User: A tyrosine on one strand of my target is touched by two different loops of a nanobody. The target is a lipocalin-like domain-containing protein from Opitutaceae.

Target: MNEFGRQLQGTWALVRAELGGQPMPPEAAARVEIQFDAQGGYCVRFAGEITDAGRFTLTACAEGCDSPLQIALWGEIGTNTQRKLPGIVQLRGDRLRLCLALEGDAAPSEFSSKAGTAHYLVTYRRGTH

Starting nanobody: QVQLVESGGGLVQPGGSLRLSCAASGFTFIWYAMNWYRQVPGQGLEWVTSISTTGRANYADSVKGRFTVSRDNPKSTVSLQMNSLKPEDTGVYYCMAKLLYSFSVKHWGQGTQVTVSS

Structure prediction before any mutation:
């Protein structure tokens, strides 16, 4: 696990999310957390209950490339069982941004969830517990 | 107020077709996976099909190849095309919306009757 992977470890509380340009209802957003562990696992919880879990991989862009760091979620339990979700990821202090393509094999090229796309754009803050 | 209203049910002969529709209002439709369930006489509630927020469909084995689910996010509707209908498909068909990443936030319609009989 590289240095970014070590910084990713822990629990992250959802601050905001968009799907196809539409924001997640705030009362639901307040109940979502994602956890990344040292063994390459991820886990999404809604109000404490696991609803999506599996493995993640990180792929750096070649040296000199300006593309965001790529992340892929490999679903094993719940909503995304037996699916690969390609994406991009970014850390800024205690904030984590993730943009996943919920369809297709290509990661998003930017942190955007424009209408008509299957891009899931989410911002988390690092959890205190 | 949250509403899911099913329509398109009716009486059809074996081998026939029907198209069910479910119109949603009062919630942000794109954030919900949509589901069809059916209540078969003398049996419990049976899952029929699901369609994810982005349009990925899954089907119960008993309907695979005969039923097609689709959704129209701008119109907040989900449809179920039912072909090659059998008497065993008779029942009340319910639309259910489930919030992405939640097991507890669900909305149910009131159902539409489908009868497959000679």

How do they fit together?

Reply: Every structure and binding outcome here is computed, not measured. Numbering runs sequentially along each chain, with no antibody scheme. That tyrosine, Tyr120, meets the binder's Trp31 in CDR1 and Tyr101 in CDR3, while CDR2 lies by the target's Glu103. Each mutant is compared with the parent, the best design so far.

User: Give me a call on I30T+R56D: keep, cut, or indifferent?

Reply: Cut; predicted binding worsens sharply. In the parent, CDR1's Ile30 rests against the target's Leu19 and Gln22, and CDR2's Arg56 sits by the like-charged target Arg83. Aspartate might seem a better neighbor for that arginine, but the mutant has no reliable pose, and neither swap can be singled out.

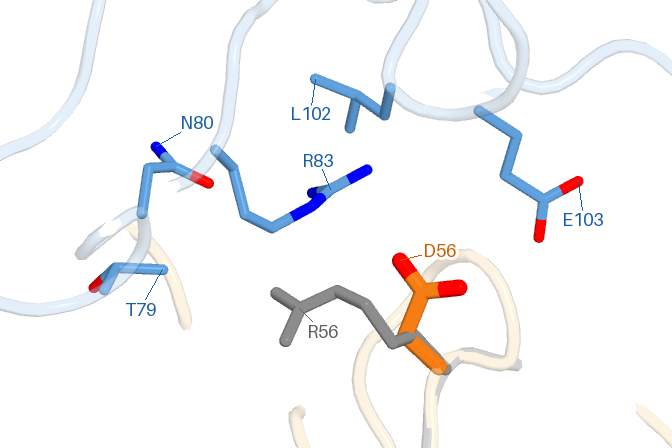
R56D overlaid on the parent's pose near Arg83 and Glu103, with the old side chain gray, the new one orange and target residues blue. Throughout, dashed lines are the polar contacts of just the one model drawn; the discussion ignores those that don't recur across predictions.

User: True or false: Y101G+S102V makes the nanobody a weaker binder.

Reply: True, it is predicted to be weaker. In CDR3, Tyr101 contacts the target's Val44, Asp52 and Tyr120, and Ser102 touches the target's Phe46. The mutant's placement is uncertain; losing the aromatic ring is a plausible cause.

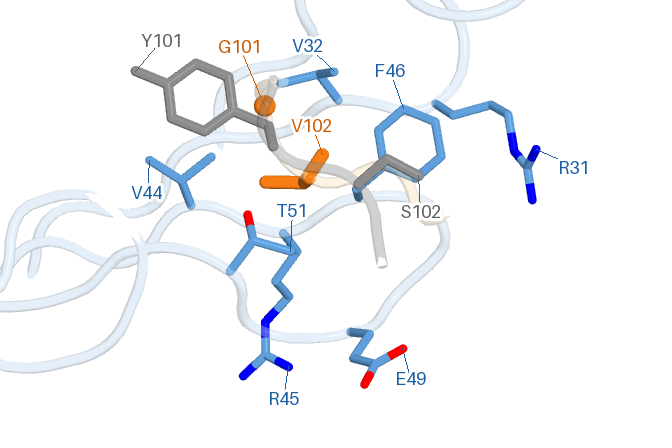
Y101G+S102V overlaid on the parent's pose near target Val44, Phe46 and Thr51.

User: Does T28F+F103G weaken binding?

Reply: Yes, in the prediction. CDR1's Thr28 leans on the target's Gln22, and CDR3's Phe103 on the target's Thr51. Neither replacement holds a contact: glycine has no side chain, and the bulky Phe28 finds no lasting partner.

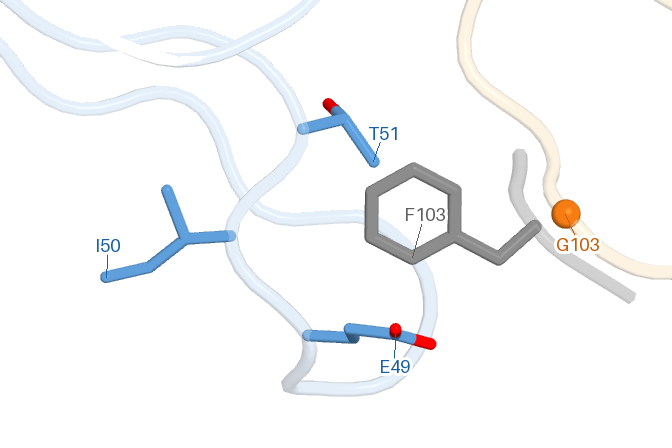
F103G beside target Glu49, Ile50 and Thr51.

User: Briefly: F103H and binding?

Reply: It improves predicted binding, so this mutant becomes the parent. Position 103 trades the target's Thr51 for contact with Glu49 and a hydrogen bond to the Ile50 backbone, while binder Tyr101 settles against Thr51. Histidine keeps a flat ring and adds polar nitrogens, which probably suits this strand.

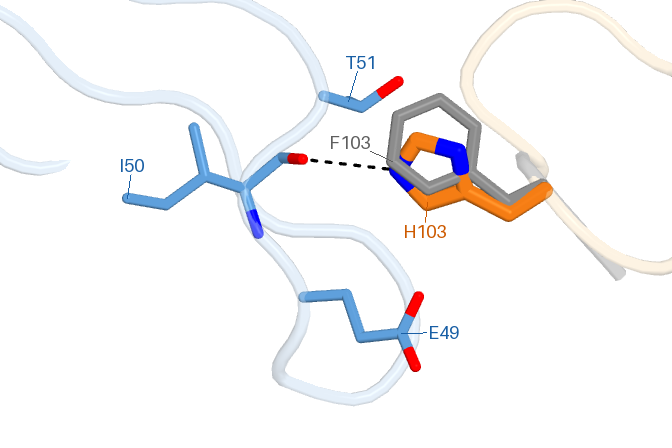
F103H beside target Glu49, Ile50 and Thr51.

User: Is the L99D mutant an upgrade or a downgrade?

Reply: A predicted downgrade. CDR3's Leu99 lies against the target's Phe46, a nonpolar contact that aspartate fails to keep. Binder Tyr101 picks up the target's Met24 and Ala28 but loses its packing and backbone hydrogen bond with Thr51, suggesting that the swap unsettles the loop.

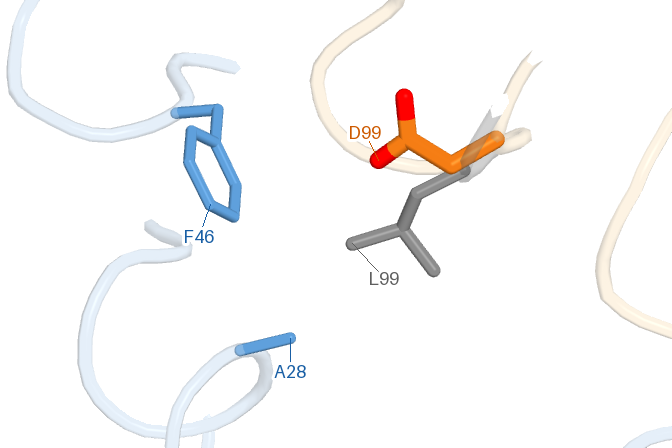
L99D near target Ala28 and Phe46.

User: What consequence does I30V+R56L have?

Reply: Modelled binding becomes weaker. Val30 keeps the target's Leu19 and Gln22, and Leu56 still touches Arg83, now without the like charge. Binder Thr54 loses its packing against the target's Glu103, but so small a change hardly explains the result.

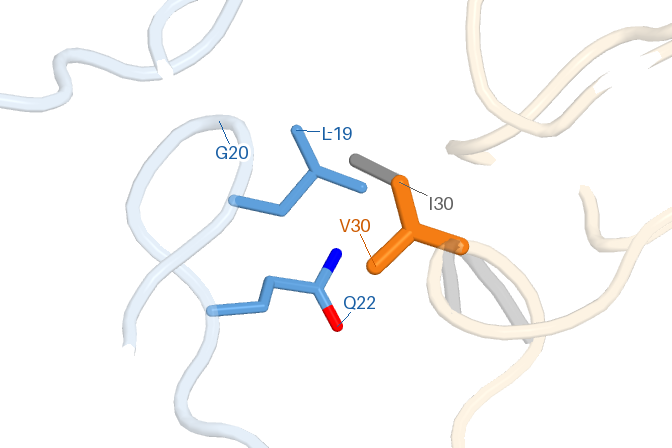
I30V beside target Leu19, Gly20 and Gln22.

User: Your call on L100R+S102P: keep, cut, or indifferent?

Reply: Keep; predicted binding improves, making this the parent. Both swaps are in CDR3, and the pose shifts. Where Leu100 only grazes the target's Thr79, the long Arg100 hydrogen-bonds to the target's Asn80 and Leu102 backbone, despite nearby Arg83. Position 102 leaves the target's Phe46, and proline nestles against nonpolar Met24 and Val32, with a backbone hydrogen bond to Thr51. Binder Ser52 also gains a hydrogen bond to the target's Glu103. Both swaps look useful, but the credit cannot be divided.

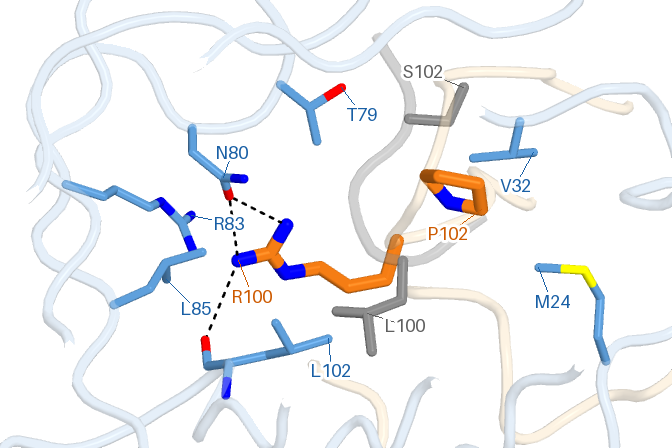
L100R+S102P, with the old binder overlaid on the new pose, near target Met24, Val32, Asn80 and Leu102.

User: True or false: W31Y+R56N weakens binding.

Reply: True, and the predicted loss is large. Trp31 spreads across the target's Ala17 to Leu19, Pro23, Met24 and Tyr120, and hydrogen-bonds to the Gln22 backbone. Arg56 now only brushes the target's Glu103. No dependable pose emerges, perhaps because tyrosine cannot cover the same surface, though Asn56 may contribute.

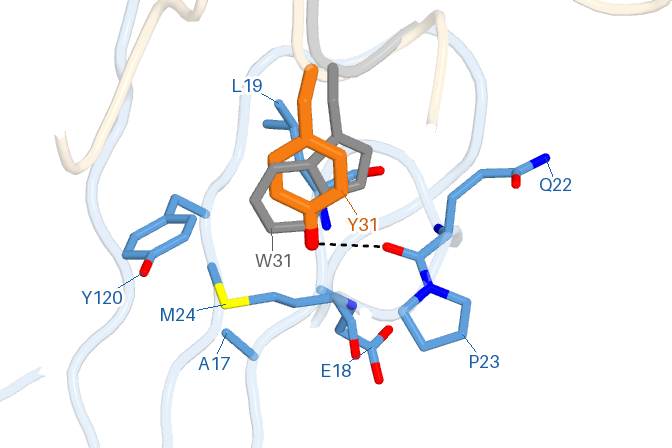
W31Y among target Leu19, Gln22, Pro23, Met24 and Tyr120.

User: Does F27I+H103E make it a weaker binder?

Reply: Yes, weaker as modelled. Position 27 in CDR1 holds no target contact either way. In the current pose, His103 lies against the target's Phe46 and Thr51; glutamate leaves them for Thr79. Binder Arg100 and Pro102 lose their hydrogen bonds to Asn80 and Thr51, respectively. A carboxylate may be a poor substitute for a ring here.

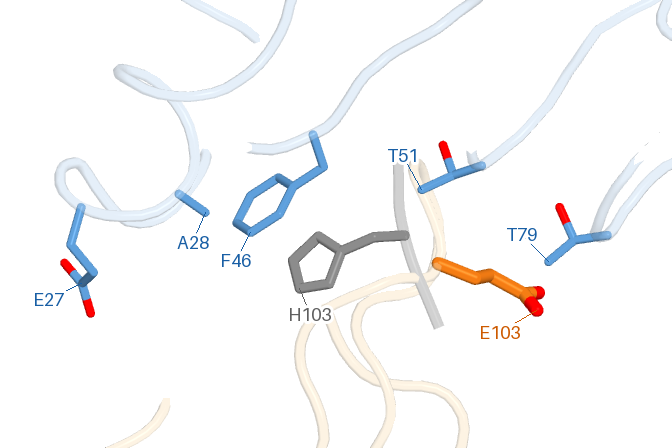
H103E near target Phe46, Thr51 and Thr79.

User: Briefly: L99W+S104N?

Reply: It impairs predicted binding. Leu99 has no steady partner in this pose, and tryptophan reaches the target's Met24. Position 104, also in CDR3, skims the target's Thr79 before and after. Binder Arg56 gains a salt bridge to the target's Glu103, but Pro102 loses Met24 and Arg100 its bond to Asn80. The large ring may displace useful contacts.

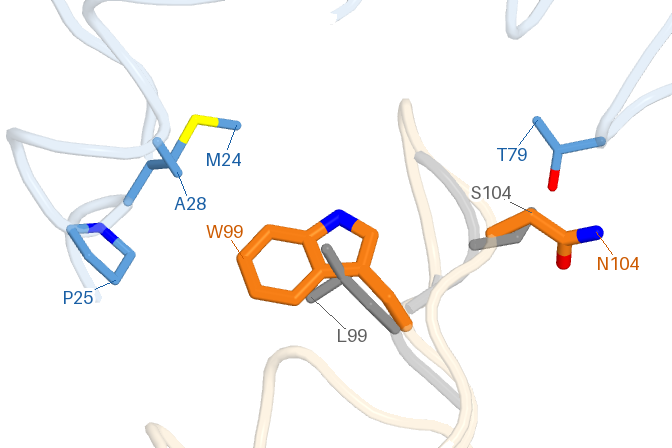
L99W+S104N near target Met24, Pro25, Ala28 and Thr79.

User: Is T54I+Y101R an upgrade or a downgrade?

Reply: A steep predicted downgrade. CDR2's Thr54 hydrogen-bonds to the target's Glu103 and fits against Thr117 and Ala118. Tyr101 now hydrogen-bonds to the target's Asp52 and contacts Asn80, Leu102 and Tyr120. The mutant lacks a trustworthy pose, and losing either the threonine hydroxyl or the tyrosine ring could be responsible.

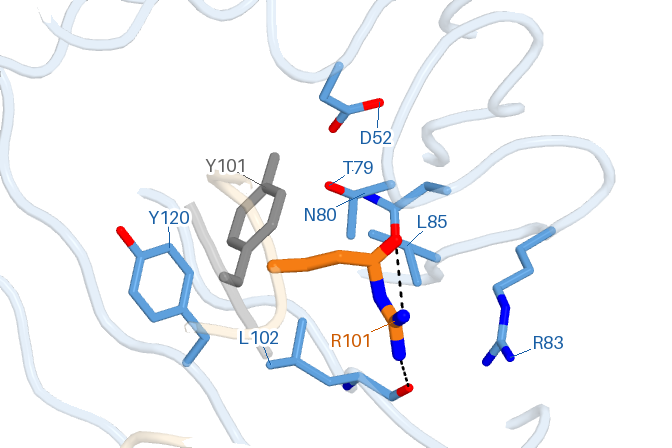
Y101R among target Asp52, Asn80, Leu102 and Tyr120.

User: What does T54N+L99F do to binding?

Reply: Computed binding becomes much weaker. Asn54 keeps the hydrogen bond to the target's Glu103 but loses threonine's packing there and against Thr117 and Ala118. Phe99 reaches the target's Pro25, while binder Arg100 trades its bond to Asn80 for a salt bridge with Glu103. Shape may matter at position 54, though Phe99 could share the blame.

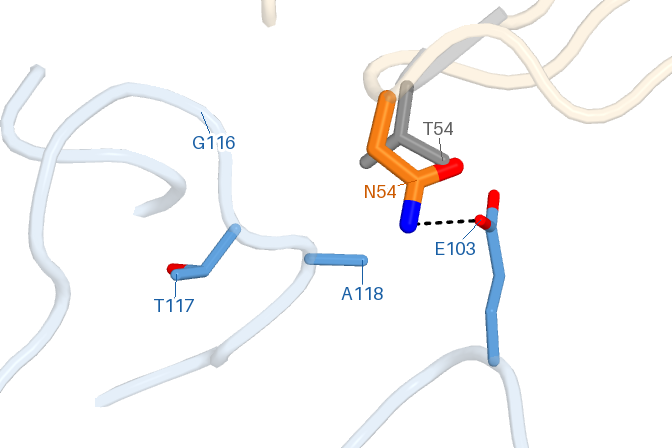
T54N beside target Glu103, Thr117 and Ala118.

User: Keep, cut, or indifferent on F27D+Y101T?

Reply: Cut; predicted binding worsens greatly, with no convincing pose. Threonine is probably too short to span the target's Asp52, Leu102 and Tyr120 as Tyr101 does. Phe27 has no steady target contact, but a charge in its place might disturb CDR1.

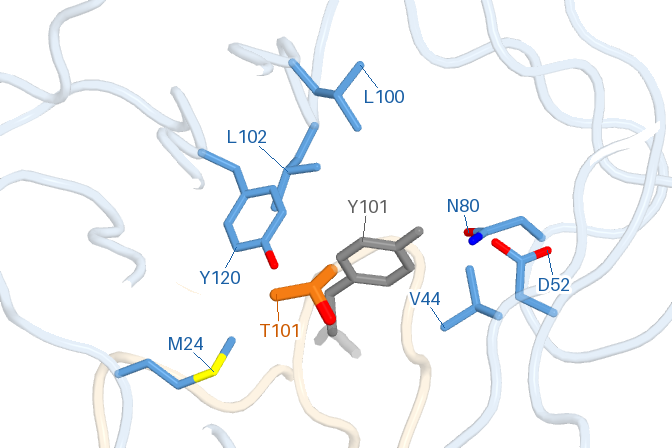
Y101T near target Asp52, Asn80, Leu102 and Tyr120.

User: True or false: F27L+Y32R gives a weaker binder.

Reply: True, far weaker in the prediction. Neither original CDR1 residue holds a target contact, nor does Leu27, and Arg32 merely grazes the target's Pro25. Binder Thr28 loses Gln22, too little to explain the drop. The two aromatics may support the loop's shape.

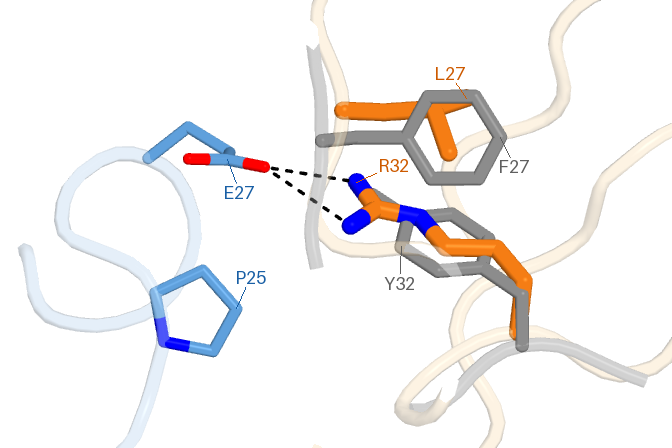
F27L+Y32R near target Pro25 and Glu27.

User: Does A57P+H103Y weaken binding?

Reply: No, it is predicted to strengthen it, and both swaps are kept. Tyr103 retains the target's Phe46 and exchanges Thr51 for Met24 and Ala28, a nonpolar patch that should suit the larger ring. Position 57 in CDR2 stays out of contact, though proline may stiffen the loop. Binder Arg56 gains a salt bridge to the target's Glu103, and Pro102 reaches Tyr120. Either swap could drive the gain.

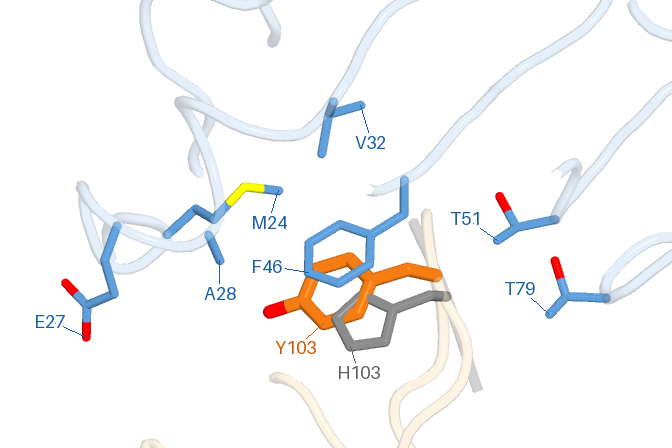
H103Y among target Met24, Ala28, Phe46 and Thr51.

User: Which design is best overall?

Reply: That last mutant, which is A57P+L100R+S102P+F103Y relative to the start. Its predicted binding is far better, and its interface is modelled with confidence.

Final nanobody: QVQLVESGGGLVQPGGSLRLSCAASGFTFIWYAMNWYRQVPGQGLEWVTSISTTGRPNYADSVKGRFTVSRDNPKSTVSLQMNSLKPEDTGVYYCMAKLRYPYSVKHWGQGTQVTVSS

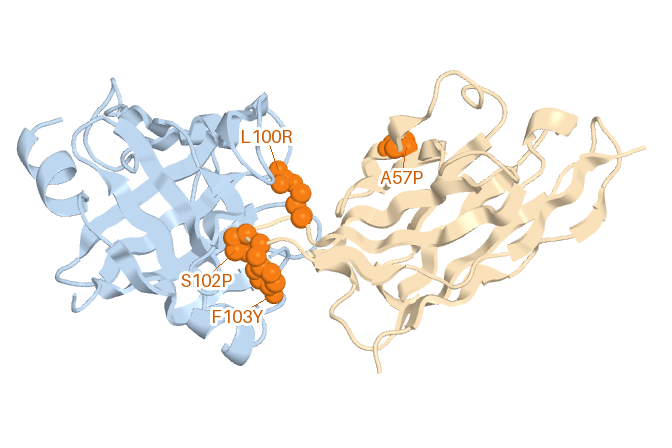
The final complex, with the target pale blue, the binder pale orange and side chains that differ from the start as orange spheres.

User: What does this target want from a binder?

Reply: The predictions favor large aromatics on either side of the target's Tyr120: tryptophan at binder position 31, covering the stretch from Ala17 to Met24, and tyrosine at 101, hydrogen-bonding to Asp52. In CDR2 they favor the small hydroxyl side chains of Ser52, Thr53 and Thr54 around the target's Glu103, with Arg56 supplying an opposite charge. In CDR3 they favor arginine at 100 to reach the target's Asn80, proline at 102 against Met24 and Val32, and a ring with a polar group at 103, preferably tyrosine by Phe46.

They disfavor aspartate or bulky aromatics at binder position 99, glycine or glutamate at 103, and replacing Trp31, Thr54, Tyr101 or the possible supports Phe27 and Tyr32. Only F103H and L99D are tested alone, both before the pose shifts, so the other preferences are inferred from contacts and paired swaps.